How does a protein grip a largely helical surface where greasy and charged side chains lie side by side? It has to shield the former from water without leaving the latter buried and unpartnered. Here the target is a DUF732 domain-containing protein from Pseudomonadota, possibly a single domain of it, and the binder is a nanobody. No measured affinities lie behind what follows: structures and outcomes alike are computed predictions.

The target sequence is: MTLLRTSLLSTALLSAALSLSAHADSDAFKKLNYDDSRTALVLVELGGQCNVNAREQDDSWIQAALATNKGPISAATQALREDKPDKYMDALKHLQCPAQ

The starting nanobody is: DVQLVESGGGLVNPGGSLRLSCAASGRRRFLYVRGWFRQAPGKEREFVVAILRSGFTNDAVSLEGRFTISRDNAKNTVYLQINSLRPEDTAVYYCASDRILGLLNGDWNEDFLYWGQGTLVTVSS

The predicted pose of the binder on its target:
């Protein structure tokens, strides 16, 4: 009984440590943001619409989001470069949540 | 060419609530990321919460959901609602803006950040 409780506590601590790492940006998101911070911002906007924290998502989700939204992302990032907020907000309306 | 002006700070009792405002003005008309930081006496400035133009928010985990950001795009103003105030919330609160995602990552490029002058919140014992 005592040994089983100790083992469960050790497993719980590992789970807690993994949960703490979930607060950091994923390696995939860090790379996207480094390569193209405007697209990274648009994916955070998309994640908000999908009730998903894009900053914590893996490469599979990121690639699905990019593939699903190629046109709207291109329009949104161009609007960011041109500082054209109406075009930016319009592009965001056309974002679609990637298939789960 | 952007000016950020905070208001709404003051003295408040523990358990109370306060609403801070941050108005933006100047030539730059569109601010993509708006956020709040705070600095307690003798402490480093720390991230509180940020909001994107779409309304998506990202907050510091340690704040336990007591801090809510919102925005009024027509007034170019963001708000910080602080509930269940505690003495450790005593700090100067600064609003900030970023052209890109740097503010949310804590790895910002200062060429893209704008800061207000700060508003003091004091939570009495």
């Amino acid at each position: 009984m005592t040994l089983l409780r100790t083992s469960l506590l050790s497993t719980a601590l590992l789970s807690a440590a993994l949960s703490l790492s979930a607060h950091a940006d994923s390696d995939a998101f860090k790379k996207l943001n480094y390569d193209d911070s405007r697209t990274a911002l648009v994916l955070v906007e998309l994640g908000g619409q999908c009730n998903v924290n894009a900053r914590e998502q893996d490469d599979s989700w990121i690639q699905a989001a990019l593939a699903t939204n190629k046109g709207p992302i291109s329009a949104a990032t161009q609007a960011l470069r041109e500082d054209k907020p109406d075009k930016y907000m319009d592009a965001l309306k056309h974002l679609q949540c990637p298939a789960q | 060419d952007v000016q950020l002006v905070e208001s709404g700070g003051g003295l408040v009792n523990p358990g109370g609530s306060l609403r801070l405002s941050c108005a933006a003005s100047g030539r730059r008309r569109f601010l993509y990321v708006r956020g709040w930081f705070r600095q307690a006496p003798g402490k480093e400035r720390e991230f509180v919460v940020a909001i994107l133009r779409s309304g998506f928010t990202n907050d510091a985990v340690s704040l336990e959901g007591r801090f809510t950001i919102s925005r009024d795009n027509a007034k170019n103003t963001v708000y910080l609602q602080i509930n269940s105030l505690r003495p450790e919330d005593t700090a100067v609160y600064y609003c900030a803006s970023d052209r890109i995602l740097g503010l949310l990552n804590g790895d910002w490029n200062e060429d893209f950040l704008y800061w207000g002058q700060g508003t003091l919140v004091t939570v009495s014992s």

Residues are numbered sequentially along each chain, not by an antibody scheme. All mutations are in the nanobody, and each variant is built from and compared with the reference, the best design so far. The first reference is the starting design, which has no reliable modelled pose.

Suppose only variants predicted to improve binding are worth making. Does F30I/Y32W/S54H, which changes CDR1 and CDR2 residues with no known contacts, qualify? It doesn't; predicted binding goes down. The variant has no reliable pose either, so contacts cannot explain the decline.

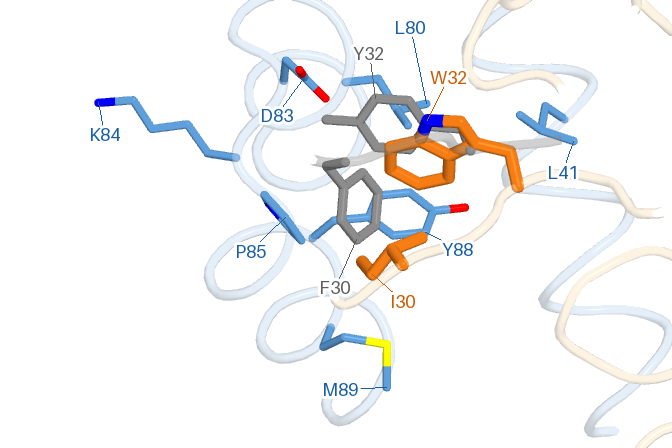
F30I and Y32W near target L80, D83 and Y88, with old side chains gray, new ones orange and target residues blue. The close-ups each come from a single predicted structure, whose polar contacts are dashed; only those that persist from model to model count as bonds in the text.

L31N/Y32P/L104D replaces hydrophobic CDR1 and CDR3 residues whose partners are likewise unknown. What is the consequence for binding? It is predicted to be about the same. The pose remains uncertain, and the starting design stays the reference.

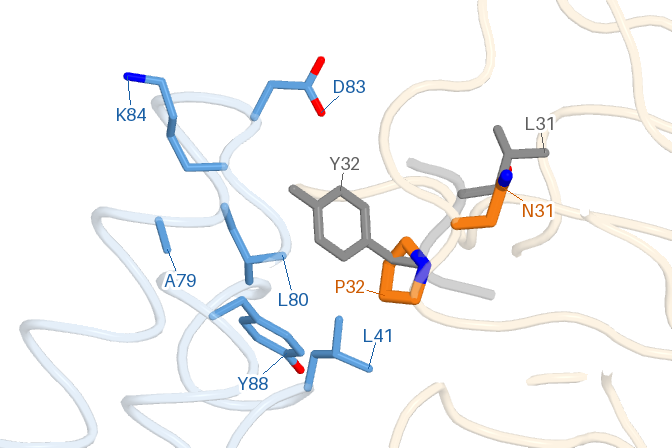
L31N and Y32P near target L41, L80 and D83.

Is the binder improved by F30W/L101V, which enlarges a CDR1 ring and shortens a CDR3 side chain, neither yet placed on the target? It appears not; little changes in the prediction. Without a dependable pose, this says little about either position.

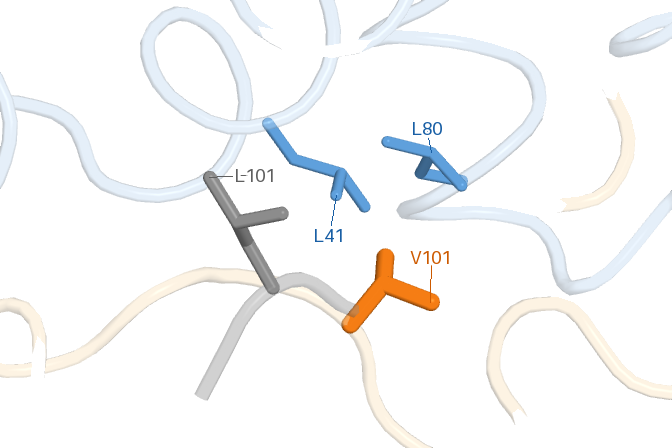
L101V near target L41 and L80, with the old binder overlaid on the new pose.

Does F56Y/L103I/N105F, altering CDR2 and CDR3 residues with no established contacts, weaken the interaction? No, the predicted interaction tightens, and this variant becomes the reference. A credible pose emerges: Y56 packs against target V44 and G48, F105 lies against target R55, and I103 grazes target N33. Aromatic rings suit both the flat surface a glycine leaves and the face of an arginine, which may help, though no single mutation can be credited.

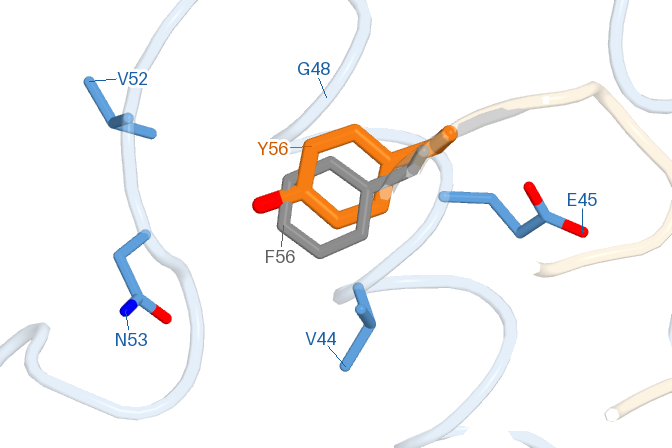
F56Y near target V44, E45 and G48.

Y32E/L52H/S54K alters a cluster of contacts. Binder Y32 rests on target L80, P85 and Y88 and hydrogen-bonds to target D83 and the K84 backbone. Binder L52 sits against target L41, V44 and E45, and binder S54 hydrogen-bonds to that same E45. Does the variant earn a place? It doesn't; predicted binding falls sharply. No reliable pose survives, plausibly because polar groups replace hydrophobic packing and a new acid faces target D83.

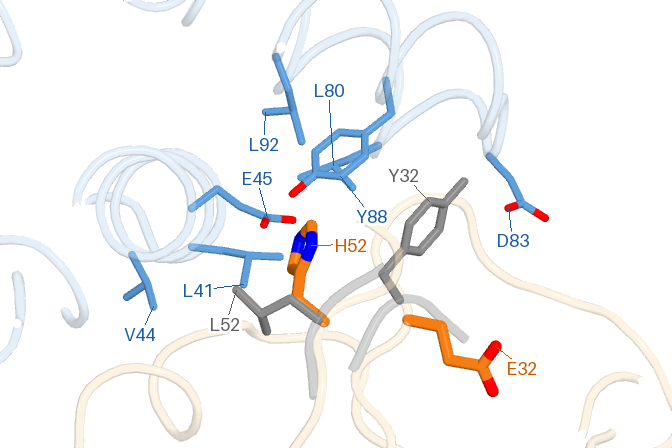
Y32E and L52H overlaid on the reference pose, near target L41, E45, L80 and D83.

L52G/S54D/G102L changes the same CDR2 leucine and serine beside target E45, plus a CDR3 glycine with no lasting contact. How does binding respond? It is predicted to be greatly reduced. The pose becomes uncertain. Glycine would leave a hydrophobic patch uncovered and aspartate could repel target E45, but these effects are not separated.

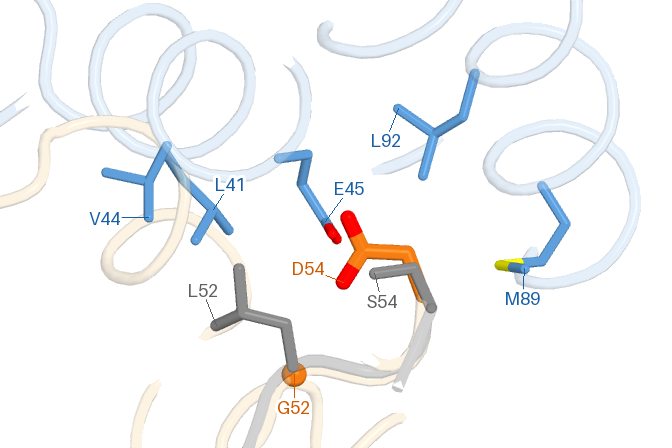
L52G and S54D overlaid on the reference pose, near target L41, V44 and E45.

Is the binder improved by I100T, at a CDR3 residue that only brushes target R38? It appears not; predicted binding worsens. The model no longer settles on a pose. So faint a contact does not explain this, though isoleucine may help support the loop.

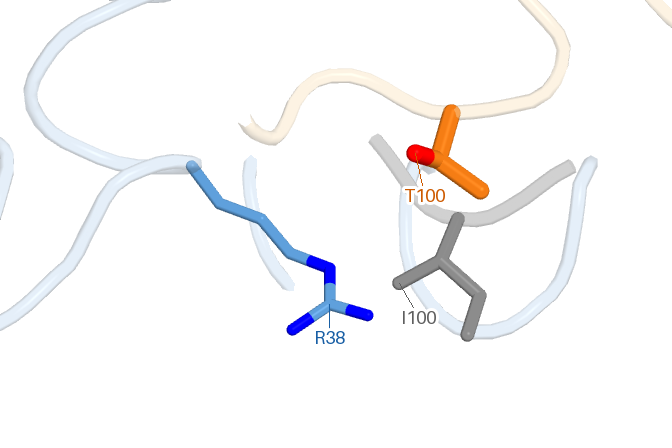
I100T beside target R38.

S54I/F105L replaces the serine bonded to target E45 and the ring lying on target R55. Does it weaken the interaction? Yes, the predicted interaction is much weaker. The pose is unreliable. Isoleucine has no hydroxyl to offer the glutamate and leucine has no flat face for the arginine, so either could be responsible.

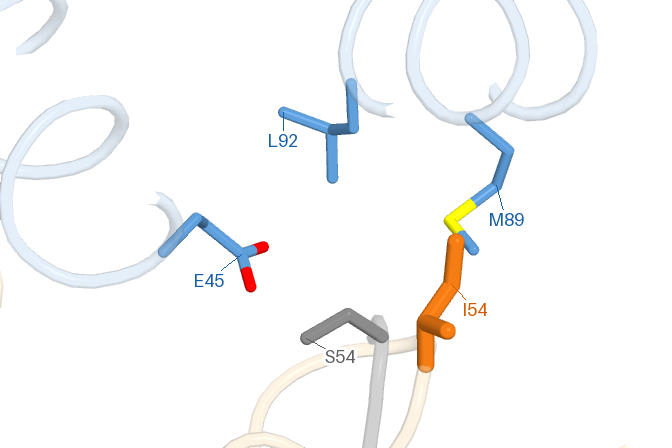
S54I overlaid on the reference pose, near target E45, M89 and L92.

G102W/F105Y puts a large ring in place of the noncontacting glycine and adds a hydroxyl to the ring on target R55. Does it qualify as an improvement? It doesn't; computed binding drops. With no trustworthy pose, the cause is unclear, although either change could disturb how CDR3 sits.

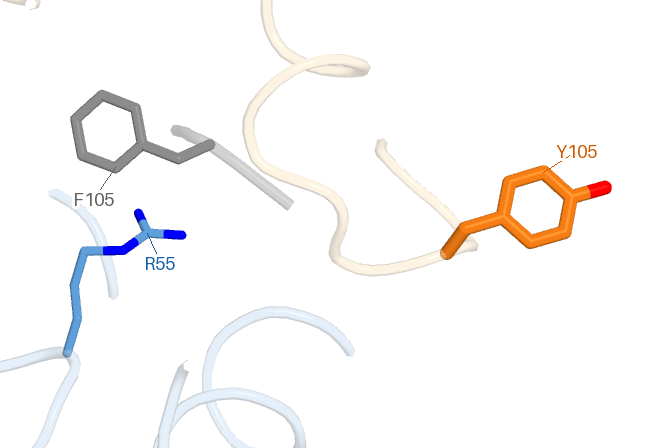
F105Y overlaid on the reference pose, beside target R55.

Y32P removes the CDR1 tyrosine that packs on target L80, P85 and Y88 and bonds to target D83 and K84. What does that mean for binding? Predicted binding is essentially unaltered, so the reference stays. The pose shifts: P32 meets target L41 and L80, while binder F30 picks up target L80 and D83, with a backbone hydrogen bond to the latter. The neighbouring ring seems to compensate for the lost one.

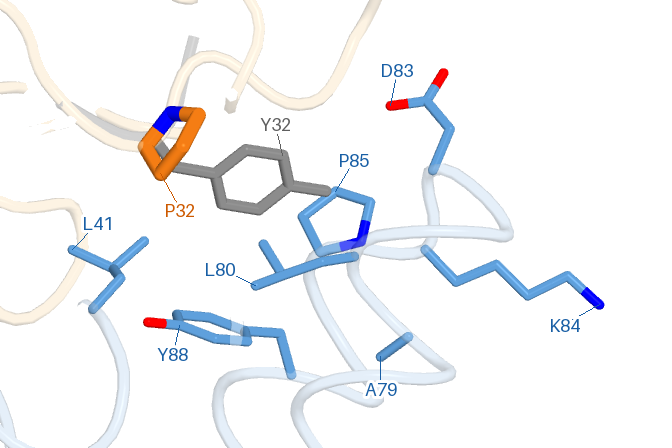
Y32P among target L41, L80, D83 and Y88.

Is the binder improved by S54E/I103N/F105Y, at residues that respectively bond to target E45, graze target N33 and pack on target R55? It appears not; predicted binding is far worse. No firm pose remains. Repulsion between the new glutamate and target E45 is one candidate, and the more polar CDR3 is another.

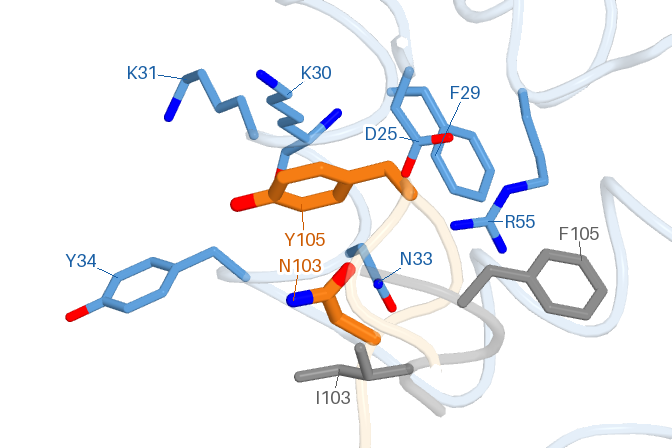
I103N and F105Y overlaid on the reference pose, near target F29, N33 and R55.

V33Y/S54Y/Y56W enlarges a CDR1 valine just touching target L41, the serine at target E45, and the tyrosine on target V44 and G48. Does it weaken the interaction? Yes, severely, according to the prediction. The binder can no longer be placed reliably, perhaps because the added bulk holds the surfaces apart.

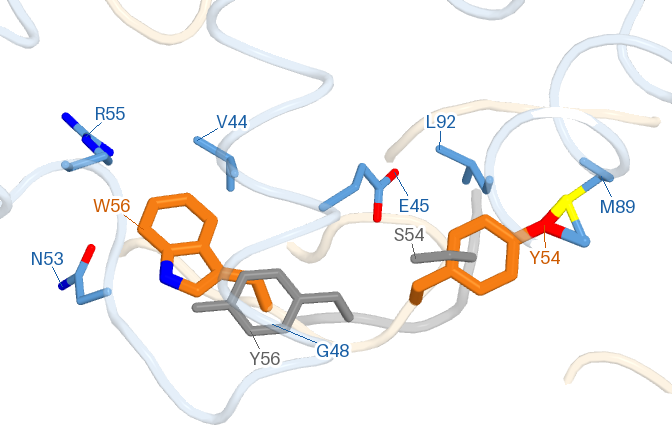
S54Y and Y56W near target V44, E45, G48 and M89.

L52W changes only the leucine seated on target L41, V44 and E45. Does it make the cut? It doesn't; predicted binding declines. The pose turns uncertain. Since tryptophan is also hydrophobic, shape probably matters here as well as greasiness.

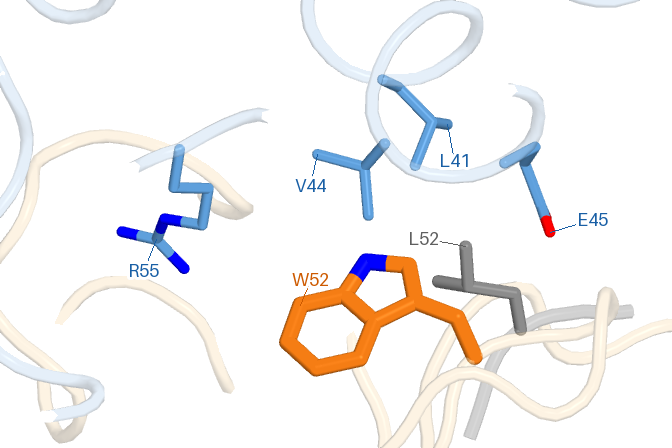
L52W near target L41, V44 and E45.

N58L/R99T/G102R replaces a CDR2 asparagine that skims target N53 and R55, and two CDR3 residues without steady contacts. What follows for binding? It is predicted to be greatly enhanced, making this the new reference. In a shifted pose, L58 packs on target V44, T99 lightly touches target L41, R102 has no steady partner, and binder F105 leaves target R55. Extra hydrophobic cover for target V44 may contribute, but the contacts neither single out a mutation nor fully explain so large a gain.

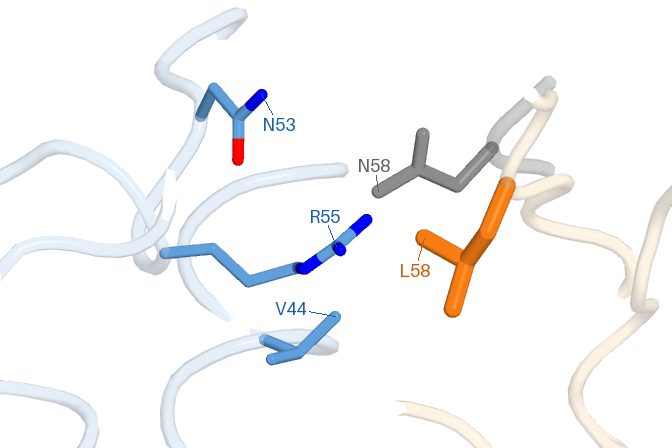
N58L near target V44, N53 and R55.

Is this reference improved by Y32P, given that the tyrosine still packs on target L80, P85 and Y88 and bonds to target D83? It appears so; predicted binding rises, and the proline is carried forward. The pose moves again, with P32 on target L41 and L80, binder F30 gaining target L80, K84 and Y88, and binder F105 losing a contact with target N33. The compact proline probably makes room for F30. The same mutation was neutral earlier, so its value seems to depend on the rest of the binder.

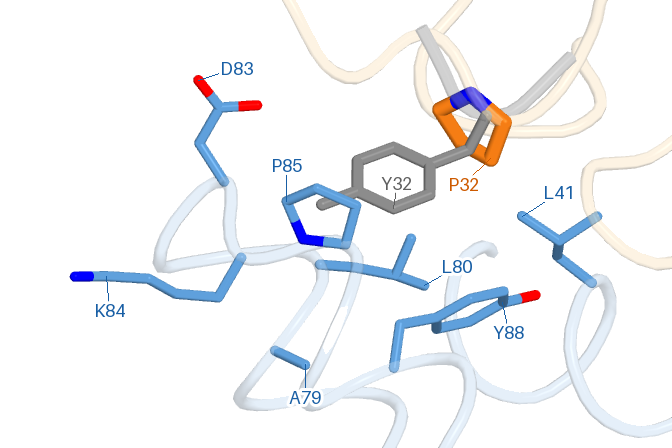
Y32P near target L41, L80, K84 and Y88.

Binder L101, in CDR3, packs on target L41 and V44 and hydrogen-bonds through its backbone to target N33. Does L101G weaken the interaction? Yes, the modelled interaction is weaker. The pose shifts, G101 only grazes target S37 and L41, and binder I100 loses its packing on target S37. The backbone bond goes too, suggesting that the leucine both covers the hydrophobic patch and positions the loop.

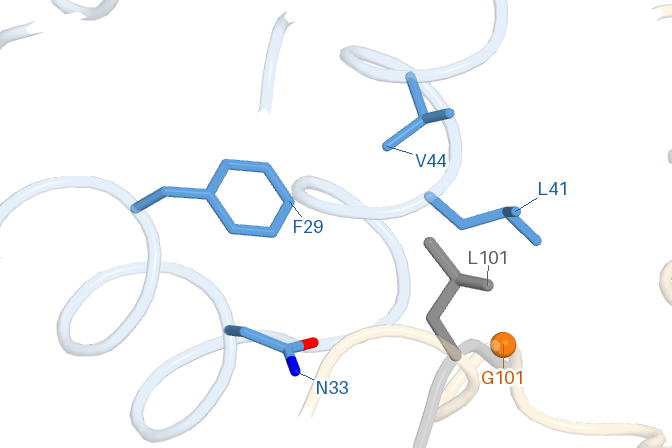
L101G near target N33, L41 and V44.

R28L/L58F/I103K replaces a CDR1 arginine salt-bridged to target D83, a leucine now only brushing target V44, and an isoleucine now packed on target R55. Is it worth making? It isn't; predicted binding drops steeply. F58 packs on target V44 and R55, but L28 and K103 find no steady partners. As the pose shifts, binder F30 loses target K84 and Y88 and its backbone bond to target D83. Removing an ion pair and putting a positive charge near target R55 are both plausible causes.

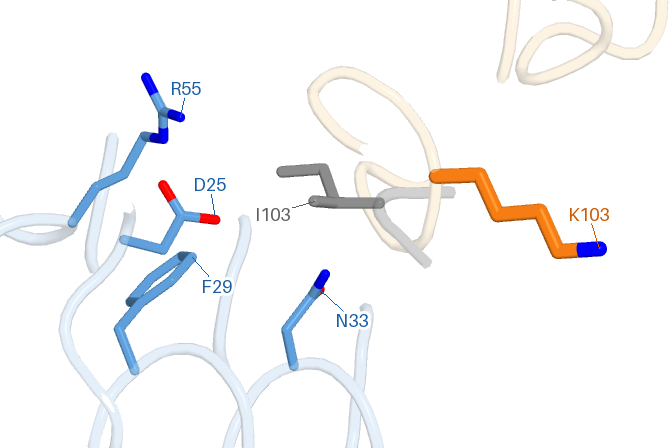
I103K near target F29, N33 and R55.

L52N puts a polar side chain of similar size in place of the leucine on target L41, V44 and E45. What happens to binding? The prediction is a large reduction. No dependable pose remains. Together with the tryptophan result, this suggests that the position needs both hydrophobicity and a leucine-like shape.

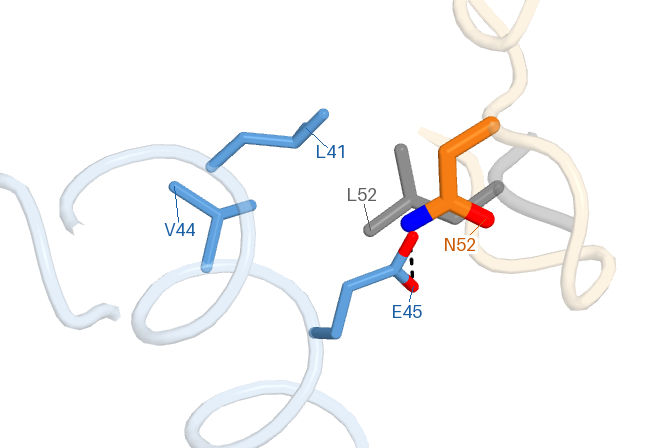
L52N near target L41, V44 and E45.

Is the binder improved by R29S/L104D, which replaces a CDR1 arginine barely reaching target D83 and a CDR3 leucine with no steady contact? It appears so; predicted binding increases, and both mutations are kept. S29 still just touches target D83 and D104 has no steady partner, but binder D59 gains a salt bridge to target R55. The effect seems indirect, perhaps through loop shape or overall charge, and cannot be assigned to either mutation.

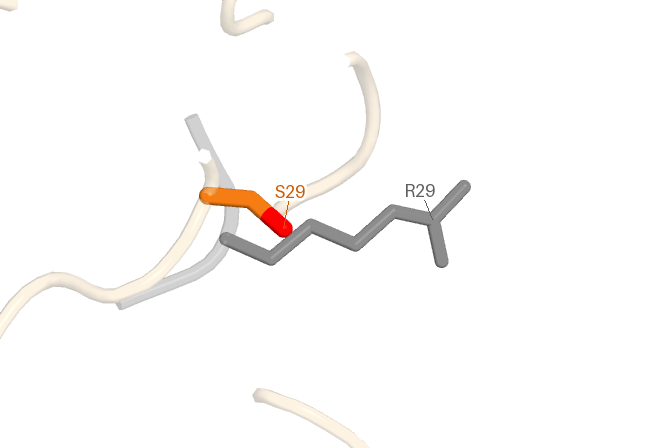
Close-up of R29S, with no target residue near enough to be drawn.

That variant is the best overall, with a confidently modelled interface and far better predicted binding than the start. It carries R29S/Y32P/F56Y/N58L/R99T/G102R/L103I/L104D/N105F.

Its sequence is: DVQLVESGGGLVNPGGSLRLSCAASGRRSFLPVRGWFRQAPGKEREFVVAILRSGYTLDAVSLEGRFTISRDNAKNTVYLQINSLRPEDTAVYYCASDTILRIDFGDWNEDFLYWGQGTLVTVSS

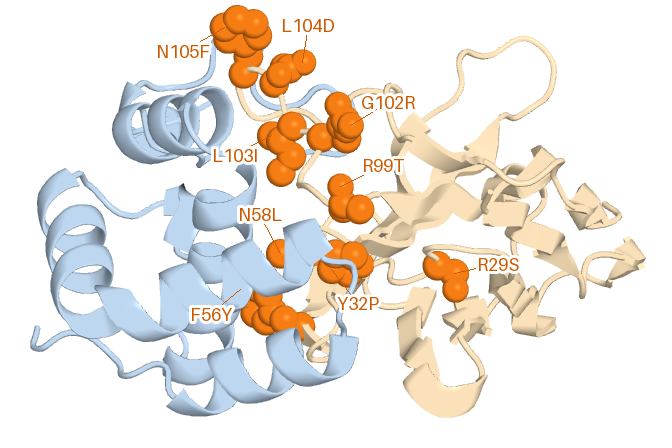
The final complex, with the target pale blue, the binder pale orange and side chains that differ from the start as orange spheres.

What, then, does this target want? The predictions favor hydrophobic cover over target L41 and V44, supplied by binder L52 and L101 and flanked by P32, V33 and Y56. Leucine at binder positions 52 and 101 has the most direct support. At the patch around target L80 and Y88, they favor an aromatic F30 with a compact proline at binder position 32, while binder R53 packs on target Y88 and M89. Binder I100 rests on target S37 and fares better than threonine.

Around this core, the models favor matched polar partners: a small hydroxyl at binder 54 for target E45, binder R28 and the F30 backbone by target D83, the backbones of binder L101 and I103 bonded to target N33, and binder D59 and I103 against target R55. Every variant replacing binder S54 is predicted to bind worse, though each carries other mutations too.

The predictions argue against a polar or oversized residue at binder 52, glycine at 101 and threonine at 100. Less certainly, they also argue against crowding CDR2 with larger rings and placing like charges opposite target E45, R55 or D83.